Fitting a nanobody to a ParE-like toxin

How can a few flexible loops grip a surface where greasy side chains sit beside charged ones? They must shield the former from water without burying the latter unpaired. That is the problem posed by this largely helical site on a ParE-like toxin, from a type II ParDE toxin-antitoxin system of Anaeroplasma.

Target: MIYSYELTDLVIKDIDDTLNYISNKLCNKKAAIDLMNNIEACINNICAFPLSYSNCNYYLIKDDSIRHAVIKNYILVFKIYDNKIIFLRFKYSKQNKIL

Starting nanobody: QVQLVESGGGSVQAGGSLRLSCAASGNTDDIYAMGWFRQAPGKEREGVAALITESRKTYYADSVKGRFTVSLDNAKNTVYLQMNSLKPEDTALYYCAAAGLVLTPLIFRKDQYNYWGQGTQVTVSA

Co-folded model of the target and the binder:
């Protein structure tokens, strides 16, 4: 079963800020495009296999429906509803230090 | 900075064809995607067709698939929208837009596009 999904305005802003920083401030458009492609691939895999991802303490709230995926040095936080995935945040993280 | 200039709008009978052009100038190496949006009176601006400049991958709104074709001429930095089998519901002001970076799921979100033309009117009479 493939979940439908929604990107919140907040996660869209998180992603835009990150990609623009890499492309413009770090002057590395190739890395920004590569990260963008990895984010798209990750979204698709989450919608196919959402329960294969770990629960997330990112918000300091225990909710078994909130999980995260690691993309390079970033995490993508999402919440599972019935047949829908809501993408909540995209943050720079050394994953082992947030947990 | 990028400047976009549309041309090719006009009036046509249903079933007819028009070809829109959008010439890009300025820092065109900063462009990752180009697209066409349209706005009918009283409606929100909606995405119609888009193209990733490097890969030439194309995307279409369902309402125009099979009728409209977007293409790019690199030599002229010009994107085209070939509109065939036009219907009265295609009547709108058509805008060319360009984005620095955009994820595919967001390709038709107007807030992802940094540069906009002034628009060209397309009117399709029954």
């Amino acid at each position: 079963m493939i979940y439908s999904y929604e990107l919140t305005d907040l996660v869209i802003k998180d992603i835009d800020d990150t990609l623009n920083y890499i492309s413009n401030k770090l002057c590395n458009k190739k890395a920004a495009i590569d990260l963008m492609n990895n984010i798209e691939a990750c979204i698709n895999n989450i919608c196919a296999f959402p329960l294969s991802y770990s629960n997330c303490n990112y918000y300091l709230i225990k909710d078994d429906s909130i999980r995260h995926a690691v993309i390079k040095n970033y995490i993508l936080v999402f919440k599972i509803y019935d047949n829908k995935i809501i993408f909540l945040r995209f943050k720079y993280s050394k994953q082992n230090k947030i947990l | 900075q990028v400047q976009l200039v549309e041309s090719g709008g006009g009036s046509v009978q249903a079933g007819g064809s028009l070809r829109l052009s959008c010439a890009a100038s300025g820092n065109t190496d900063d462009i990752y995607a180009m697209g066409w949006f349209r706005q009918a009176p009283g409606k929100e601006r909606e995405g119609v067709a888009a193209l990733i400049t490097e890969s030439r991958k194309t995307y279409y709104a369902d309402s125009v698939k099979g009728r409209f074709t977007v293409s790019l001429d690199n030599a002229k930095n010009t994107v085209y929208l070939q509109m065939n089998s036009l219907k009265p519901e295609d009547t709108a002001l058509y805008y060319c837009a360009a984005a620095g970076l955009v994820l595919t799921p967001l390709i038709f979100r107007k807030d992802q596009y940094n540069y906009w033309g002034q628009g060209t009117q397309v009117t399709v009479s029954a």

All structures and binding verdicts here come from computation, not measurement. Numbering is sequential along each chain and follows no antibody scheme. Every mutation is made in the binder, on the running best, which changes only when a mutant beats it.

1. Problem: In CDR3, binder Leu101 rests against target Leu19, Ile33 and Met36, Thr104 hydrogen-bonds to target Glu40, and Pro105 lies on target Tyr5. What happens to affinity with leucine 101 to valine, threonine 104 to arginine and proline 105 to tryptophan? Solution: Predicted affinity falls sharply. No reliable binding arrangement emerges, and no single mutation can be blamed.

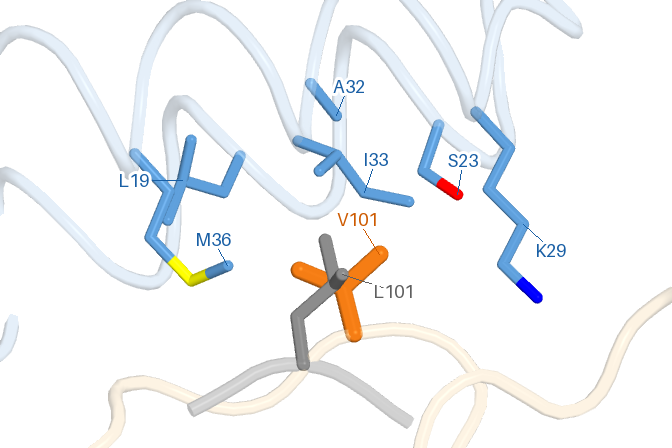
Leucine 101 to valine near target Leu19, Ile33 and Met36, with the old side chain gray, the new one orange and target residues blue. Dashes in these pictures mark polar contacts in a single prediction; the text goes by what most predictions agree on, which may be fewer bonds.

2. Problem: Binder Asp29, in CDR1, grazes target Lys29, Leu103 meets target Met36 and Glu40, and Pro105 meets target Tyr5. How would a mutant carrying aspartate 29 to asparagine, leucine 103 to isoleucine and proline 105 to arginine fare? Solution: Likely worse than the running best. Arg105 adds contacts with target Glu40, Ile43 and Asn44, but Ile103 leaves Glu40 and binder Leu101 leaves target Leu19. The losses may outweigh the gains.

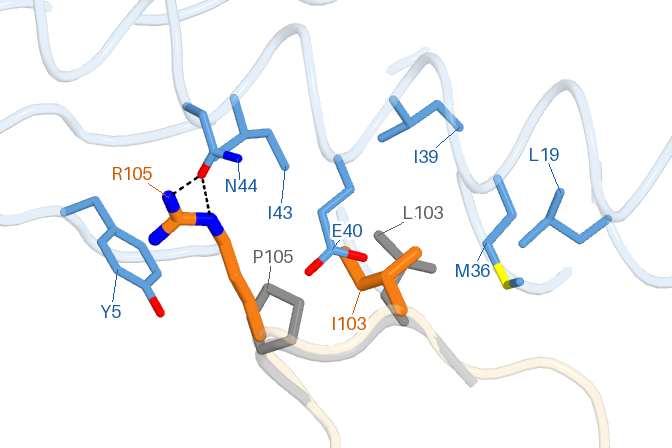
Proline 105 to arginine and leucine 103 to isoleucine, with target Tyr5, Met36, Glu40 and Asn44.

3. Problem: Binder Leu106 nestles against target Leu7 and Ile12. Explain how leucine 106 to isoleucine changes binding. Solution: It erodes predicted binding. Ile106 keeps Ile12 but loses Leu7. The side chains are equally large, so shape probably matters: isoleucine branches closer to the backbone.

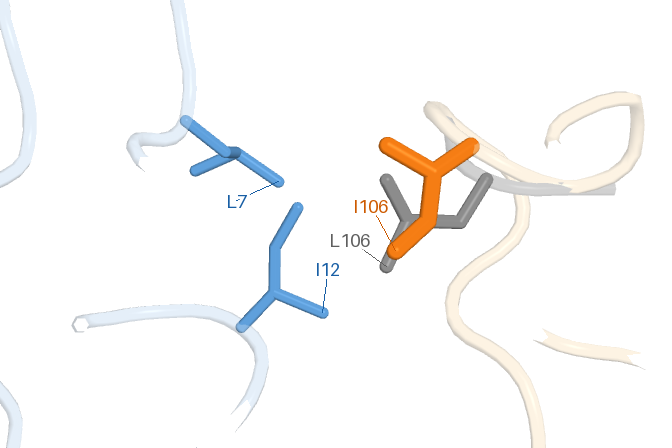
Leucine 106 to isoleucine beside target Leu7 and Ile12.

4. Problem: Binder Arg109 forms a salt bridge with target Asp9 and leans on target Ile12. What does arginine 109 to lysine do to affinity? Solution: Computed affinity drops steeply. Lys109 stays on Ile12, but the bridge disappears. Charge alone seems insufficient without arginine's longer reach and broad guanidinium group.

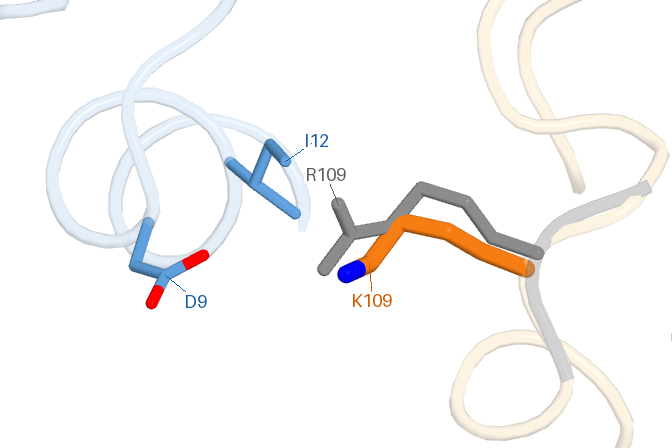
Arginine 109 to lysine with target Asp9 and Ile12.

5. Problem: Binder Gln112 hydrogen-bonds to target Asp16. Were the binder to carry glutamine 112 to lysine, how would it fare? Solution: Likely better, and this mutant becomes the running best. Lys112 forms a salt bridge with Asp16. Pairing opposite charges apparently outweighs contacts lost elsewhere, including that of binder Leu101 with target Leu19.

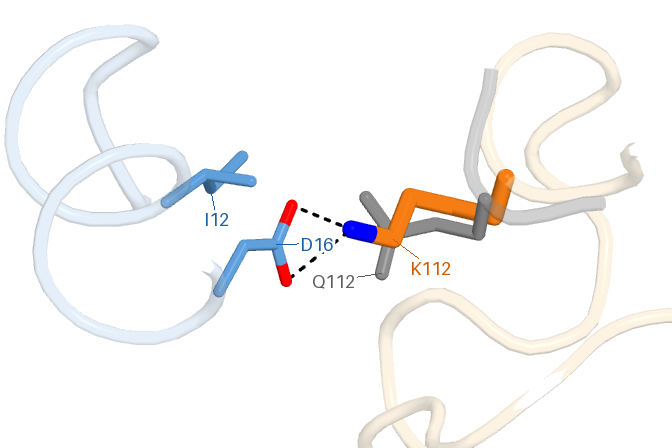
Glutamine 112 to lysine with target Ile12 and Asp16.

6. Problem: Binder Thr104, Arg109 and Lys112 pair with target Glu40, Asp9 and Asp16, respectively. How do threonine 104 to arginine, arginine 109 to alanine and lysine 112 to glutamate change binding? Solution: They badly erode predicted binding, leaving no trustworthy complex. Removing one positive charge and reversing another, both opposite aspartates, is a plausible cause.

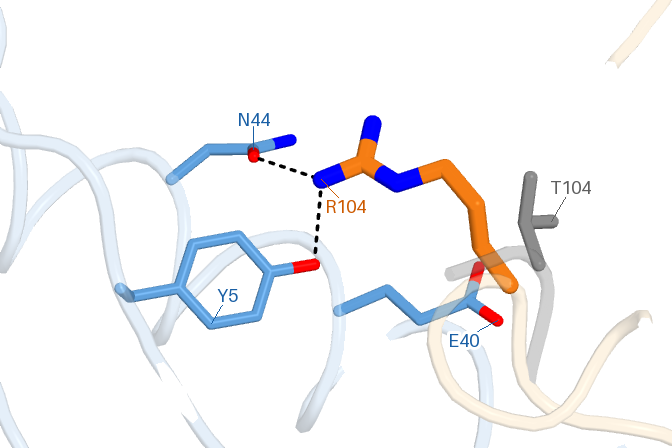
Threonine 104 to arginine near target Tyr5, Glu40 and Asn44.

7. Problem: Binder Val102 skims target Met36 and Glu40, Leu103 contacts both plus target Ile15, and Thr104 bonds to Glu40. What happens to affinity with valine 102 to isoleucine, leucine 103 to valine and threonine 104 to asparagine? Solution: Predicted affinity plunges. Asn104 hydrogen-bonds to target Asn37 and Glu40, but Val103 retains only Ile15. New polar contacts may be poor compensation for lost hydrophobic packing.

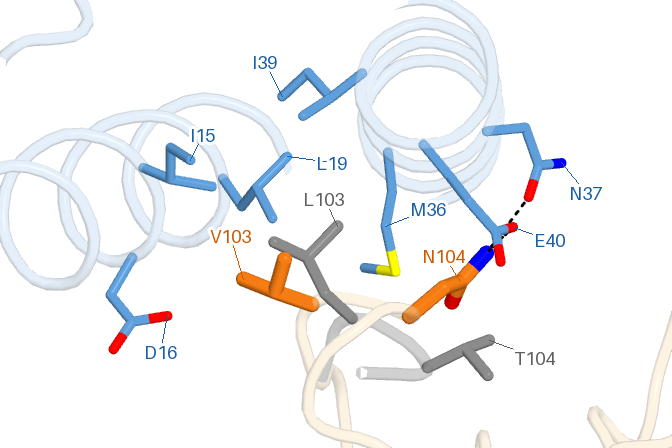
Leucine 103 to valine and threonine 104 to asparagine, with target Ile15, Met36, Asn37 and Glu40.

8. Problem: Binder Leu103 lies on target Ile15, Met36 and Glu40, Leu106 covers target Leu7 and Ile12, and Arg109 pairs with target Asp9. How would leucine 103 to phenylalanine, leucine 106 to proline and arginine 109 to tyrosine fare together? Solution: Likely far worse, with no dependable placement on the target. Crowding, a kinked backbone or the missing charge could each contribute.

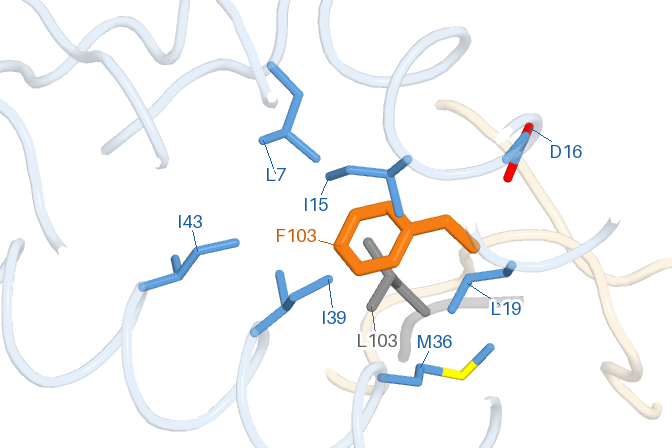
Leucine 103 to phenylalanine among target Ile15, Leu19 and Met36.

9. Problem: Binder Val102, Leu103 and Thr104 run alongside target Met36 and Glu40. Explain how valine 102 to leucine, leucine 103 to lysine and threonine 104 to leucine change binding. Solution: Modelled binding deteriorates greatly, and the binder's position becomes uncertain. Lysine facing a greasy patch is one suspect, since burying a charge is costly.

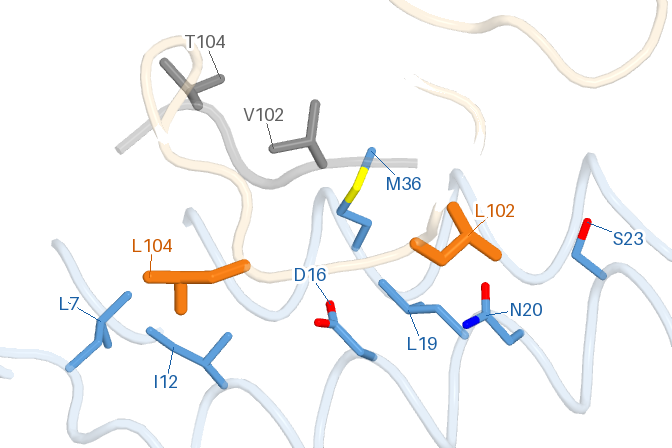
Valine 102 to leucine and threonine 104 to leucine, overlaid on the earlier design's pose near target Leu7, Leu19 and Met36.

10. Problem: Binder Val102 brushes target Met36 and Glu40, Pro105 sits on target Tyr5, and Leu106 meets target Leu7 and Ile12. What happens to affinity with valine 102 to tyrosine, proline 105 to tryptophan and leucine 106 to isoleucine? Solution: Predicted affinity falls sharply, and no convincing complex forms. Ile106 is already unfavorable alone, and the bulky rings may also distort the loop.

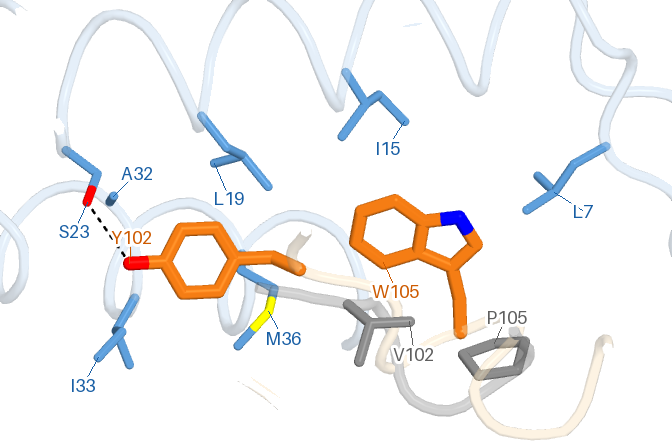
Proline 105 to tryptophan and valine 102 to tyrosine, near target Leu7, Leu19 and Met36.

11. Problem: Binder Ile31, in CDR1, just grazes target Lys29. How would the binder fare with isoleucine 31 to valine? Solution: Likely on par with the running best, which keeps Ile31. Val31 makes no lasting contact, suggesting that the deleted methyl group contributes little.

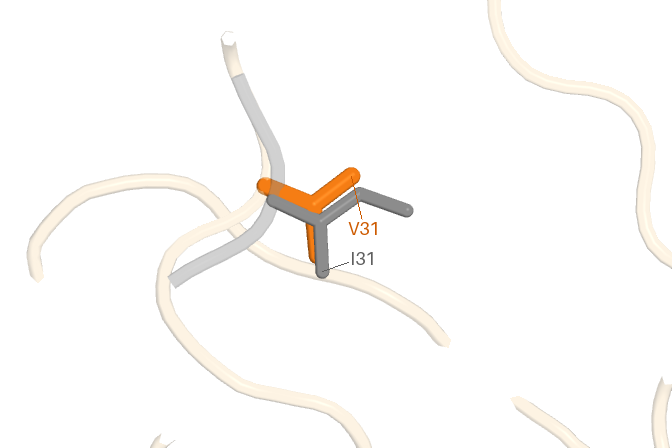
Isoleucine 31 to valine, with no target residue near enough to draw.

12. Problem: Binder Val102 has only glancing contact with target Met36 and Glu40. How does valine 102 to asparagine change binding? Solution: It severely erodes predicted binding, leaving no reliable pose. Such faint contacts do not explain this, but valine may help shape CDR3.

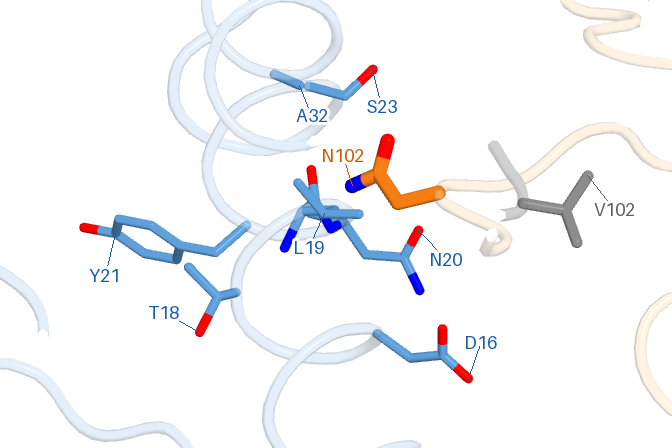
Valine 102 to asparagine, overlaid on the earlier design's pose near target Leu19, Asn20 and Ser23.

13. Problem: Binder Ile31 grazes target Lys29, Gly100 has no stable partner, and Thr104 bonds to target Glu40. What happens to affinity with isoleucine 31 to valine, glycine 100 to lysine and threonine 104 to tryptophan? Solution: Predicted affinity rises, and all three mutations enter the running best. The binder shifts, with Trp104 hydrogen-bonding to target Tyr5 and spreading across Leu7, Met36, Glu40 and Ile43. Lys100 makes a backbone hydrogen bond with target Lys29, and binder Lys57, in CDR2, pairs with Glu40. The indole's broad coverage may help, though this mutant cannot separate the contributions.

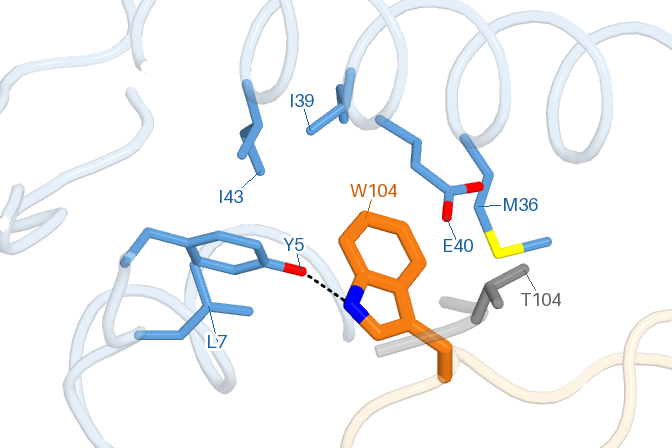
Threonine 104 to tryptophan among target Tyr5, Leu7, Met36, Glu40 and Ile43.

14. Problem: Binder Asp30 holds target Lys29 by a salt bridge and a backbone hydrogen bond. Leu103 contacts target Ile15, Asp16, Leu19 and Met36, and Leu106 contacts target Ile12 and Asp16. How would aspartate 30 to asparagine, leucine 103 to isoleucine and leucine 106 to valine fare? Solution: Likely far worse. The salt bridge goes, both replacements for leucine lose Asp16, and Ile103 also loses Leu19. Side chains that branch near the backbone may reach this helix less well.

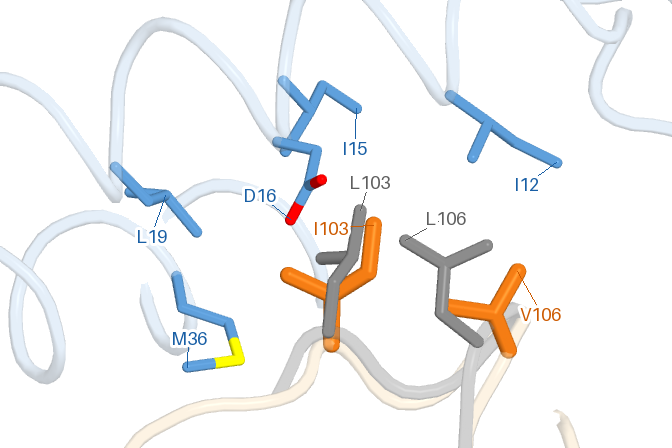
Leucine 103 to isoleucine and leucine 106 to valine, with target Ile12, Asp16 and Leu19.

15. Problem: Binder Leu106 sits against target Ile12 and Asp16. Explain how leucine 106 to phenylalanine changes binding. Solution: Predicted binding suffers greatly, with no credible docking. Since isoleucine also does poorly here, the spot seems to select leucine's shape over greasiness alone.

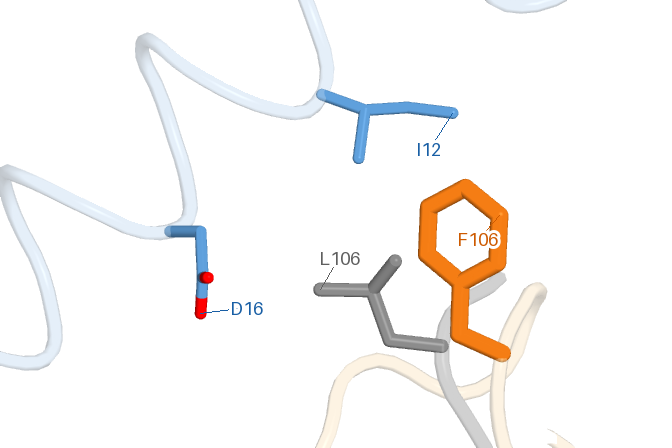
Leucine 106 to phenylalanine beside target Ile12 and Asp16.

16. Problem: Binder Val102 now skims only target Met36. What happens to affinity with valine 102 to leucine? Solution: Computed affinity falls. Leu102 skims Met36 just as lightly, so contacts offer no explanation. As with asparagine, the loop may miss valine's compact, branched shape.

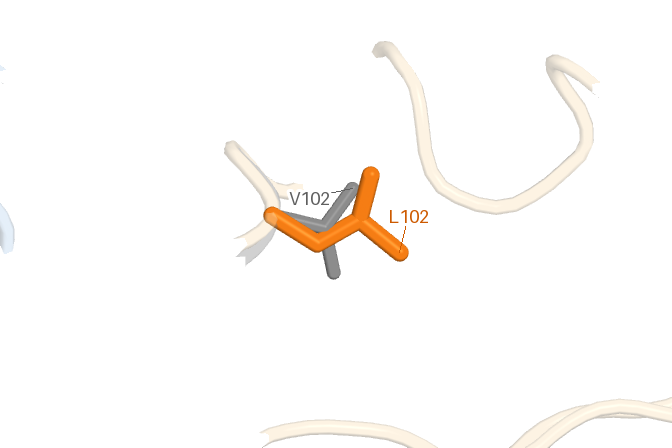
Valine 102 to leucine, with no target residue close enough to show.

17. Problem: Binder Lys100 makes a backbone hydrogen bond with target Lys29. Were the binder to carry lysine 100 to tryptophan, how would it fare? Solution: Likely on par, so Lys100 stays. Trp100 keeps that bond, leans on Lys29 and hydrogen-bonds to target Ser23, while binder Asp30 loses its salt bridge. These changes may cancel.

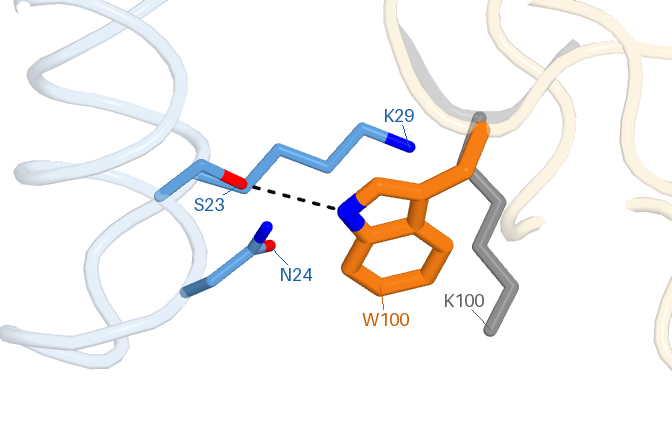
Lysine 100 to tryptophan with target Ser23, Asn24 and Lys29.

18. Problem: Binder Trp104 bonds to target Tyr5 and covers Leu7, Met36, Glu40 and Ile43. How does tryptophan 104 to serine change binding? Solution: It weakens predicted binding. The binder shifts, and Ser104 hydrogen-bonds to Glu40 as threonine did, displacing binder Lys57's salt bridge. This lone mutation supports a real contribution from the ring, probably through hydrophobic burial.

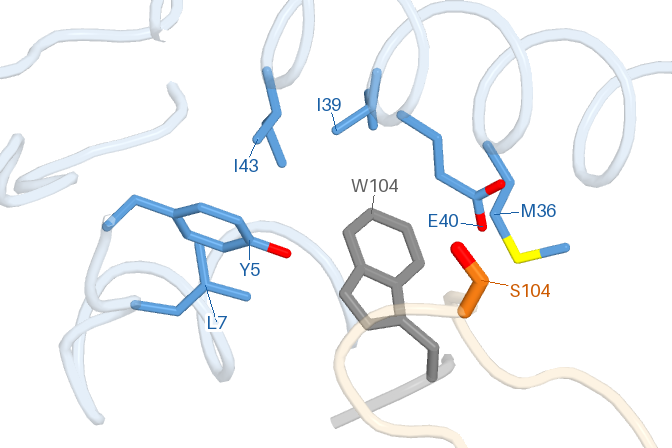
Tryptophan 104 to serine among target Tyr5, Leu7, Met36, Glu40 and Ile43.

19. Problem: Binder Lys100 meets target Lys29 through a backbone hydrogen bond. What happens to affinity with lysine 100 to tyrosine? Solution: Predicted affinity holds steady, and Lys100 is retained. Tyr100 preserves the bond and rests on Lys29, while binder Asp30's salt bridge again disappears. The backbone bond may matter more here than the side chain.

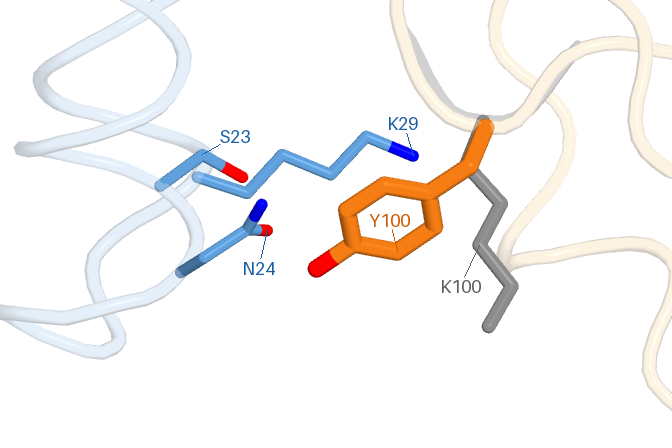
Lysine 100 to tyrosine with target Ser23, Asn24 and Lys29.

The best design is mutant 13, which carries isoleucine 31 to valine, glycine 100 to lysine, threonine 104 to tryptophan and glutamine 112 to lysine. It is predicted to bind far better than the start, with a confidently modelled interface.

Final nanobody: QVQLVESGGGSVQAGGSLRLSCAASGNTDDVYAMGWFRQAPGKEREGVAALITESRKTYYADSVKGRFTVSLDNAKNTVYLQMNSLKPEDTALYYCAAAKLVLWPLIFRKDKYNYWGQGTQVTVSA

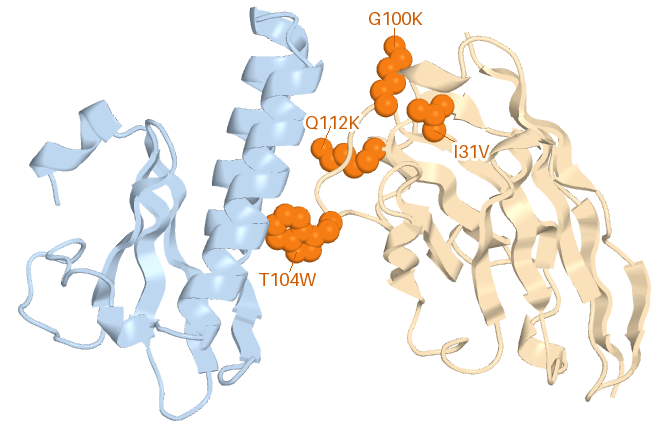
The final complex, with the target pale blue, the binder pale orange and side chains that differ from the start as orange spheres.

What does this target want? The predictions favor a hydrophobic CDR3 core: tryptophan at binder position 104 to span target Tyr5, Leu7, Met36 and Ile43, and leucines at 101, 103 and 106 against target Ile12, Ile15 and Leu19. Binder Pro105 and Tyr32 extend this packing, and valine is preferred at 102 despite its faint contact.

Around that core, the predictions favor complementary charges: binder Lys112 for target Asp16, Lys57 for target Glu40, and Asp30 for target Lys29, although that last bridge appears replaceable. Binder Arg109 is worth keeping, though its bridge to target Asp9 is seen only in earlier designs. Position 100 accepts lysine, tryptophan or tyrosine, and 31 accepts isoleucine or valine. The predictions argue against a small polar residue at 104, lysine at 109, asparagine or leucine at 102, and even conservative-looking replacements for Leu106.